Substitutions in an antibody Fv modelled against Gp65

The target was Gp65 from Burkholderia, represented by a sequence that may cover only one domain. Its binding site spanned helices, strands and loops, and mixed hydrophobic side chains with charged ones. Every structure and binding outcome described here came from computation, and none from experiment.

Target sequence: MSEIACIELSSVPEPLRAIAASRVDDVSGDRLVAFTGCPVIGREADHGEIEFSFPRGVDLRESFIDWMLYWGIPFRVFM

Starting Fv: VH: QVQLVQSGAEVKKPGASVKVSCKASGYTFTGFNMHWVRQAPGQGLEWMGWINILIGHTNYAQKVQGRVTMTADTSTSTAYMDLRSLRSDDTAVYYCARGDLFLGLDVWGQGTTVTVSS VL: DIVMTQTPLSLSVTPGQPASISCKSSQSVVYYDGINFLYWYLQKPGQPPQLLIYEASYRFSGVPDRFSGSGSGTDFTLKISRVEAEDVGIYYCMQSLDGPFTFGQGTKVEIK

The predicted pose of the binder on its target:
Amino acid sequence: MSEIACIELSSVPEPLRAIAASRVDDVSGDRLVAFTGCPVIGREADHGEIEFSFPRGVDLRESFIDWMLYWGIPFRVFM
Amino acid sequence: QVQLVQSGAEVKKPGASVKVSCKASGYTFTGFNMHWVRQAPGQGLEWMGWINILIGHTNYAQKVQGRVTMTADTSTSTAYMDLRSLRSDDTAVYYCARGDLFLGLDVWGQGTTVTVSS
Amino acid sequence: DIVMTQTPLSLSVTPGQPASISCKSSQSVVYYDGINFLYWYLQKPGQPPQLLIYEASYRFSGVPDRFSGSGSGTDFTLKISRVEAEDVGIYYCMQSLDGPFTFGQGTKVEIK
Repeated sequence: MSEIACIELSSVPEPLRAIAASRVDDVSGDRLVAFTGCPVIGREADHGEIEFSFPRGVDLRESFIDWMLYWGIPFRVFM
Repeated sequence: QVQLVQSGAEVKKPGASVKVSCKASGYTFTGFNMHWVRQAPGQGLEWMGWINILIGHTNYAQKVQGRVTMTADTSTSTAYMDLRSLRSDDTAVYYCARGDLFLGLDVWGQGTTVTVSS
Repeated sequence: DIVMTQTPLSLSVTPGQPASISCKSSQSVVYYDGINFLYWYLQKPGQPPQLLIYEASYRFSGVPDRFSGSGSGTDFTLKISRVEAEDVGIYYCMQSLDGPFTFGQGTKVEIK
């Protein structure tokens, strides 16, 4: 359905990891994480990865990519 | 206490510019995005765009693209929205609103009335 | 753009009676399989909008439990179990799944 962007949590600078907000979604049971300055909510995945539903709209997509580039966070996109 | 306080009402002529300020207090300013939403008299809410306070990235609604600039001054915890080449249909109340990824637009400023008349 | 359509646009309610407002999105506002990025706001006369419901069904802090949100995907409902005088105003739904963020047209609720 949607494209998925995936990052290694270890690629996120430690200060951002330390203050990230998180909670468990009641419906899915997934642990959700919000990083400072990131326009998209992440979902914790296996093996220290964070997955994001890659935005379809140009505005959020560009903002999300720019956030990752700003912090030097490598990412992969898949379906 | 989380609070957004906006600058006062403005009356402008067509072709002029307006810059509305939004001073944040009670939270870490760089931890959230700032959105701008306007409401023409008797009309609904219209999202104008947002700024990522931390990195300075902006996204603007297409209707105002090219005429709006959103900025922030982290030293004063103040966001700004500058709208240029004003037209009569820019008459509205302009709101700033804090963007939280979980809660949405959870804290709103009191609004700034901008009247554009010849 | 994701278009948000509210019905009805106006609602006149006898005090103490229920009210129901529908919001339909032109595209799904679901993040993955879970979170609906759908929000409800109340704008009381002369005031800025205030958050009532986030993520389709969660009440914001301080919102009375007579307000409830439901729905998923593209169809959402805000219910007020017993309308009180202080509930008068314009109710908006909003989506934040994708930019531009968009609001419904608003539903004016008044006491008759």

Binder residues are marked VH or VL and numbered sequentially along each chain; unmarked residues belong to the target. Each design added one substitution to the incumbent, the best design up to that point, and was compared with it.

With VH p.Asn52His, in CDR-H2, the predicted hold of the binder on the target loosened. The asparagine had rested against Gly37 in a target loop and hydrogen-bonded to its backbone, whereas the histidine could not be placed reliably. The small amide probably suited this close approach to the main chain better than a ring did, and it was retained.

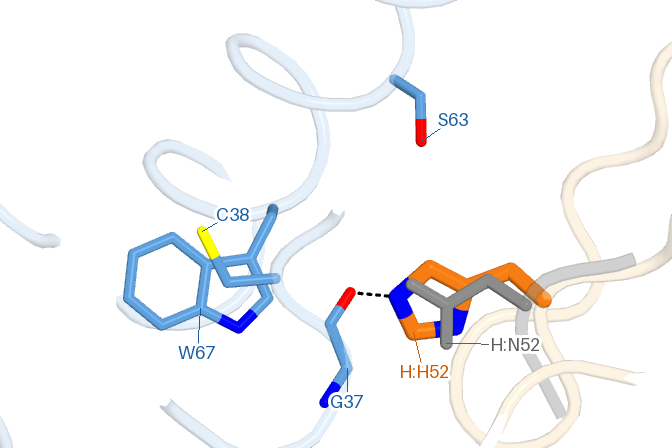
VH p.Asn52His near Gly37, Cys38, Ser63 and Trp67, with the old side chain in gray, the new one in orange and target residues in blue. Here and below, any dashes link polar atoms that lie close in one sampled model; the discussion ignores those that don't recur across predictions.

The design carrying VL p.Ile35Tyr, in CDR-L1, had a computed affinity similar to the incumbent's. Tyrosine preserved the isoleucine's contact with Leu32 and also reached Ile41. Several binder side chains already surrounded Ile41, so another may have had little to add. The starting design remained the incumbent.

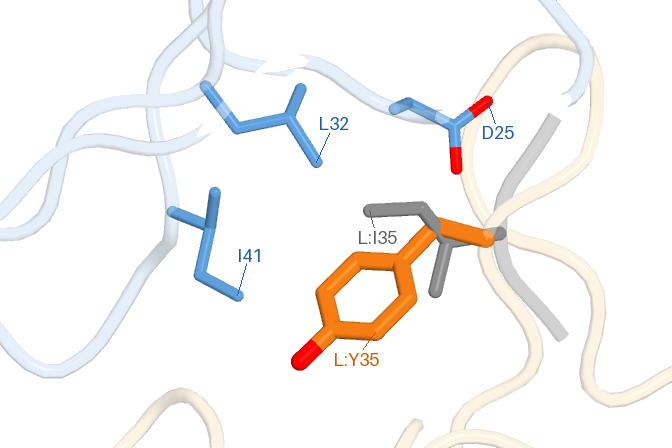
VL p.Ile35Tyr with target residues Asp25, Leu32 and Ile41.

After VL p.Tyr32Phe, also in CDR-L1, the binder showed a predicted gain in affinity. Both rings lay against Ile4, Arg43, Glu51, Phe52 and Ser53 on the target's strands, but removing the hydroxyl removed a hydrogen bond to the backbone of Phe52. The contacts alone did not explain the gain; possibly that bond had not repaid the cost of stripping water from the hydroxyl. This design became the incumbent.

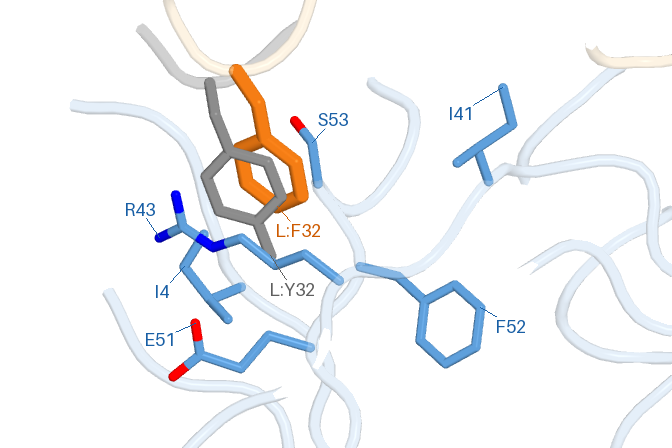
VL p.Tyr32Phe among target residues Ile4, Arg43, Glu51, Phe52 and Ser53.

Introducing VL p.Tyr58Leu, in CDR-L2, left modelled binding essentially intact. The tyrosine had hydrogen-bonded to Asp26, while leucine, which has no polar group on its side chain, made no lasting contact. The bond apparently contributed little, perhaps because water could serve the aspartate equally well. The substitution was not carried forward.

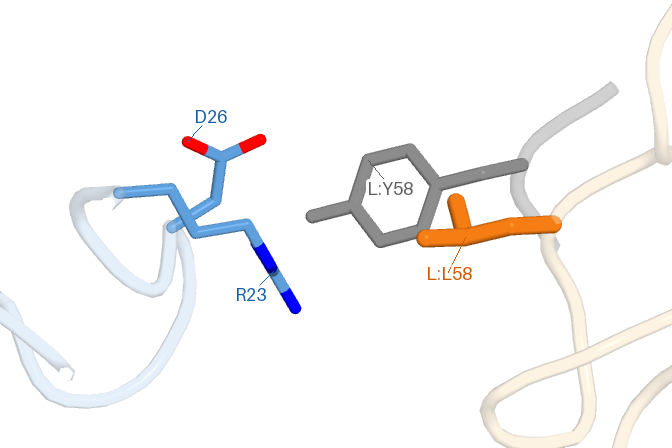
VL p.Tyr58Leu with target residues Arg23 and Asp26.

With VL p.Gly34Thr, in CDR-L1, the binder was expected to bind much more tightly. Glycine had only grazed Asp25, whereas threonine hydrogen-bonded to it and settled against Val27. Having both a hydroxyl and a methyl group, threonine seemed well matched to an acid beside a hydrophobic residue. Elsewhere, VH Trp50 gained contact with Leu60 and VH Asn52 a hydrogen bond to Ser63, while VL Tyr31 lost contact with Val40. This design replaced the incumbent.

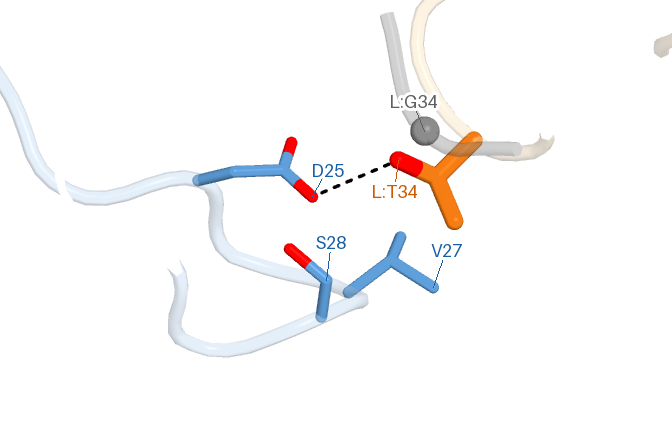
VL p.Gly34Thr beside target residues Asp25, Val27 and Ser28.

With VL p.Asp98Asn, in CDR-L3, the modelled hold on the target weakened. Aspartate had brushed Gly57 and Leu60, and asparagine brushed only Gly57. Across the interface, VH Trp50 parted from Leu60 and VH Leu54 from Tyr70, and VH Asn52 exchanged its bond to Ser63 for packing against Gly37. So small a local change suggested an indirect effect of removing the charge. The aspartate stayed.

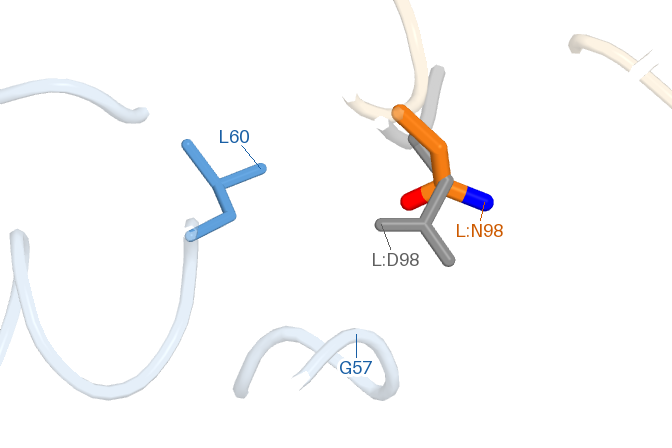
VL p.Asp98Asn with target residues Gly57 and Leu60.

The design carrying VL p.Tyr31Lys, in CDR-L1, had a far lower predicted affinity than the incumbent. Tyrosine had pressed against Ile41 and Ser53 and hydrogen-bonded to the backbone of each; lysine kept only the packing against Ser53. The binder also shifted on the target, and CDR-H2 lost contacts with Ser63 and Tyr70. The rigid ring and its hydroxyl probably formed an anchor that a flexible, charged chain could not replace, and the tyrosine was kept.

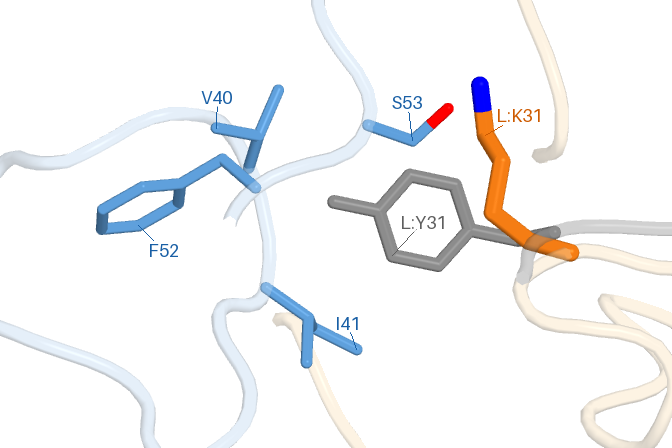
VL p.Tyr31Lys beside target residues Val40, Ile41, Phe52 and Ser53.

After VH p.Phe102Met, in CDR-H3, the binder showed a loss in computed affinity. Phenylalanine had covered a patch formed by Ala21, Ser22, Arg23, Leu32, Ala34 and Ile41. Methionine no longer reached either alanine or Ile41, which suggested that this surface called for the breadth of a ring as well as hydrophobicity. The incumbent stood.

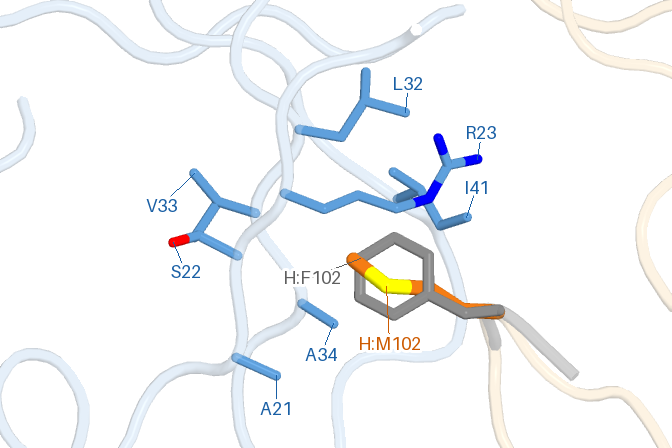
VH p.Phe102Met among target residues Ala21, Ser22, Arg23, Leu32, Ala34 and Ile41.

Introducing VL p.Asp98His sharply lowered predicted binding. The aspartate's light contacts with Gly57 and Leu60 disappeared, VH Trp50 lost Leu60, and VH His57 lost a hydrogen bond to the backbone of Asp59. Both replacements at this position had thus disturbed the other chain. The aspartate, again retained, may have helped to seat the binder, although its own contacts did not account for so large an effect.

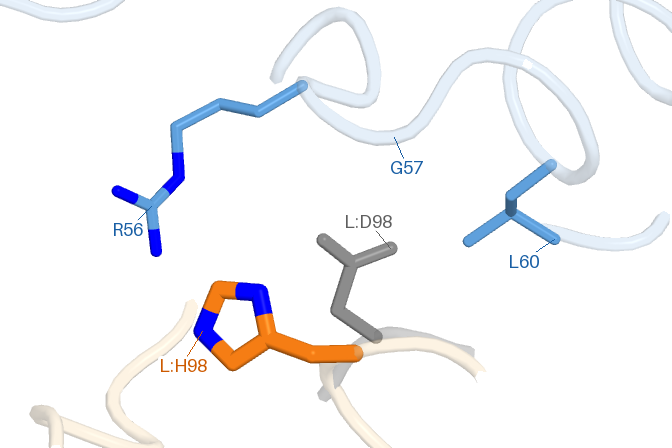
VL p.Asp98His with target residues Arg56, Gly57 and Leu60.

With VL p.Gly99Leu, at the next position in CDR-L3, the binder was expected to bind more tightly. Glycine had scarcely reached the helical residues Asp59 and Leu60, and leucine packed against both, plausibly burying more nonpolar surface. VH Trp50 moved from Ser63 to Pro39, VH Asn52 traded its bond to Ser63 for packing against Gly37, and VH Leu54 left Tyr70. The substitution was carried forward.

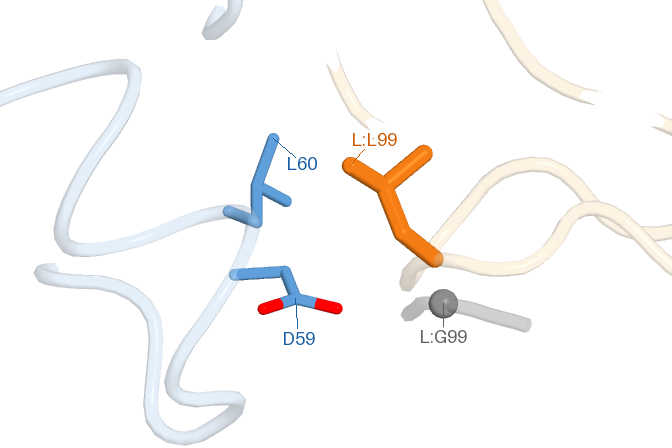
VL p.Gly99Leu beside target residues Asp59 and Leu60.

With VH p.Phe102Trp, the predicted hold on the target was about unchanged. Tryptophan gave up Ser22 and Leu32 but kept Arg23, along with the Ala21, Ala34 and Ile41 contacts that methionine had lost, consistent with a preference for an aromatic ring. Meanwhile VL Thr34 disengaged from Asp25 and Val27, and VH Trp50 returned from Pro39 to Ser63. Phenylalanine remained in place.

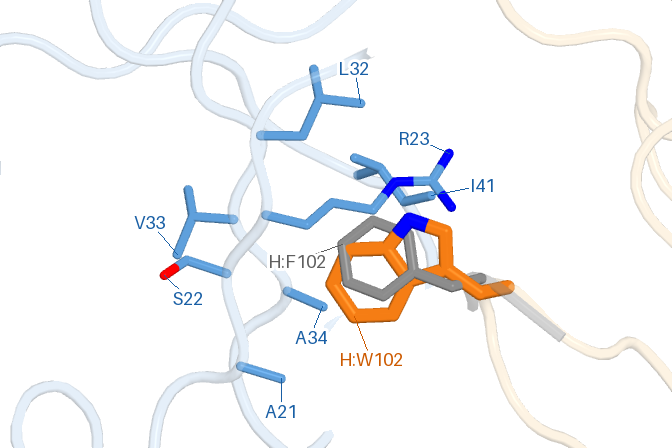
VH p.Phe102Trp among target residues Ala21, Ser22, Arg23, Leu32, Ala34 and Ile41.

The design carrying VL p.Ile35Arg had a lower modelled affinity than the incumbent. Arginine maintained the contact with Leu32 and formed a salt bridge with Asp25, and VL Phe32 picked up Ile4. However, the new positive charge lay close to Arg23. Repulsion, with the cost of partly burying a charge, probably outweighed the salt bridge, since the bulky but neutral tyrosine had been tolerated. Isoleucine was retained.

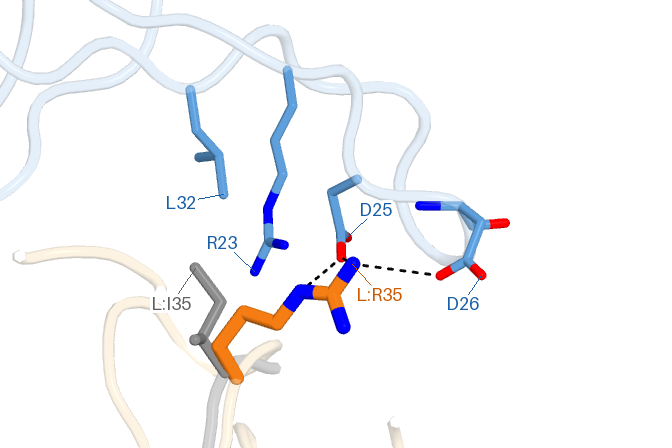
VL p.Ile35Arg with target residues Arg23, Asp25, Asp26 and Leu32.

After VL p.Tyr58Ser, the binder showed approximate parity with the incumbent in predicted affinity. Serine lost both the hydrogen bond and the packing with Asp26, and VH Leu54 slipped away from Gly37. As with leucine, the result implied that the tyrosine's contact was dispensable. The incumbent did not change.

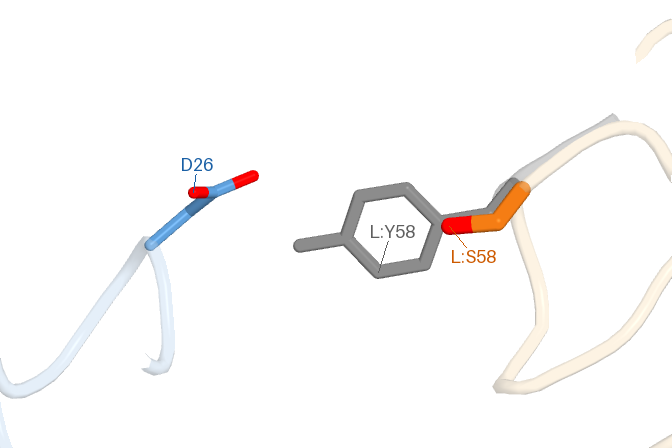
VL p.Tyr58Ser with target residue Asp26.

Introducing VL p.Val30Ser, in CDR-L1, left computed binding much as it was. Neither side chain engaged the target consistently. VL Phe32 gained Ile4, while VH Leu54 lost Gly37 and VL Thr34 lost Asp25 and Val27. The contacts did not reveal why releasing the threonine cost so little, a caution against attributing its earlier benefit wholly to those interactions. Valine was kept.

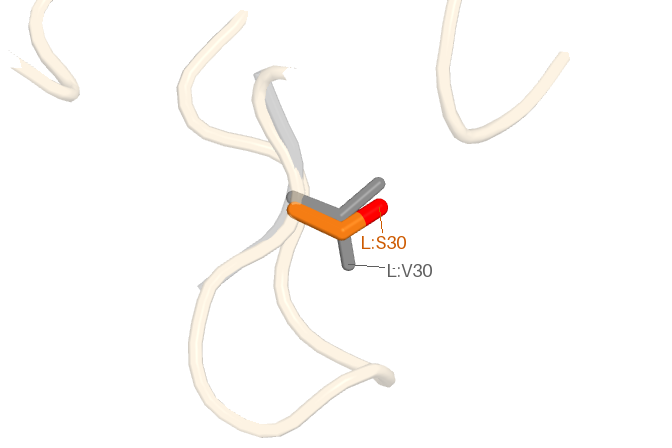
VL p.Val30Ser, with no target residue near enough to be drawn.

With VH p.Asn33Phe, in CDR-H1, the binder was expected to bind more tightly. Asparagine had made no persistent contact, whereas phenylalanine lay along Gly37, Cys38 and Pro39, and only the contact of VH Leu54 with Gly37 was lost. Glycine leaves its backbone accessible and proline offers a nonpolar ring, so this loop probably suited a flat aromatic face. The substitution was adopted.

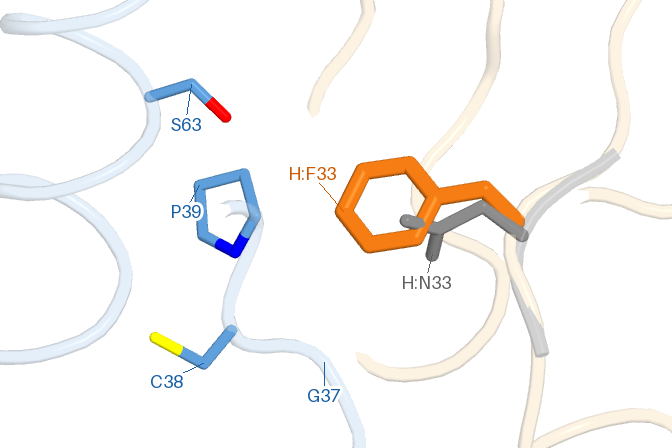
VH p.Asn33Phe beside target residues Gly37, Cys38, Pro39 and Ser63.

The best design overall was VH p.Asn33Phe + VL p.Tyr32Phe + VL p.Gly34Thr + VL p.Gly99Leu. It was predicted to bind far better than the starting Fv, and its interface was modelled with confidence.

Final Fv: VH: QVQLVQSGAEVKKPGASVKVSCKASGYTFTGFFMHWVRQAPGQGLEWMGWINILIGHTNYAQKVQGRVTMTADTSTSTAYMDLRSLRSDDTAVYYCARGDLFLGLDVWGQGTTVTVSS VL: DIVMTQTPLSLSVTPGQPASISCKSSQSVVYFDTINFLYWYLQKPGQPPQLLIYEASYRFSGVPDRFSGSGSGTDFTLKISRVEAEDVGIYYCMQSLDLPFTFGQGTKVEIK

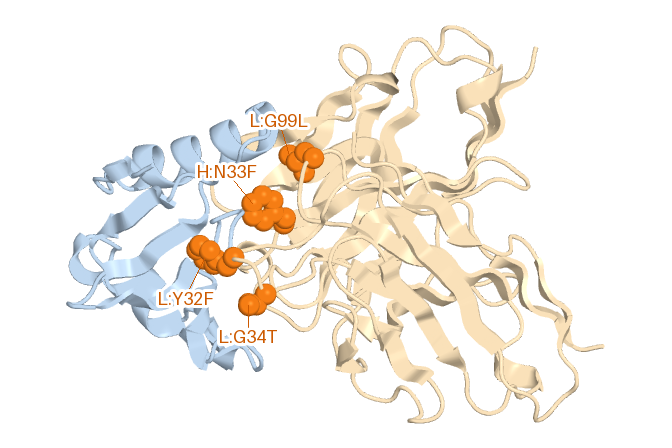
The whole final complex, with the target in pale blue, the binder in pale orange and the side chains that differ from the start as orange spheres.

Taken together, the predictions favored aromatic residues over the target's strands: VL Tyr31 bonding to the backbone of Ile41 and Ser53, phenylalanine at VL 32 against Phe52 and its neighbors, and phenylalanine or tryptophan at VH 102 over Ala21, Ala34 and Ile41. Around them, they favored a flat ring at VH 33 along Gly37 to Pro39, threonine at VL 34 beside Asp25 and Val27, and leucine at VL 99 against Leu60. VH Leu101, which packed near Ile41, and VL Glu55, which paired with Arg23, also lay in the interface but were not varied. VL 30 and VL 58 tolerated the changes tried. The predictions argued against replacing VH Asn52 or VL Asp98, exchanging the rings at VL 31 or VH 102 for flexible chains, and placing a positive charge at VL 35, next to Arg23.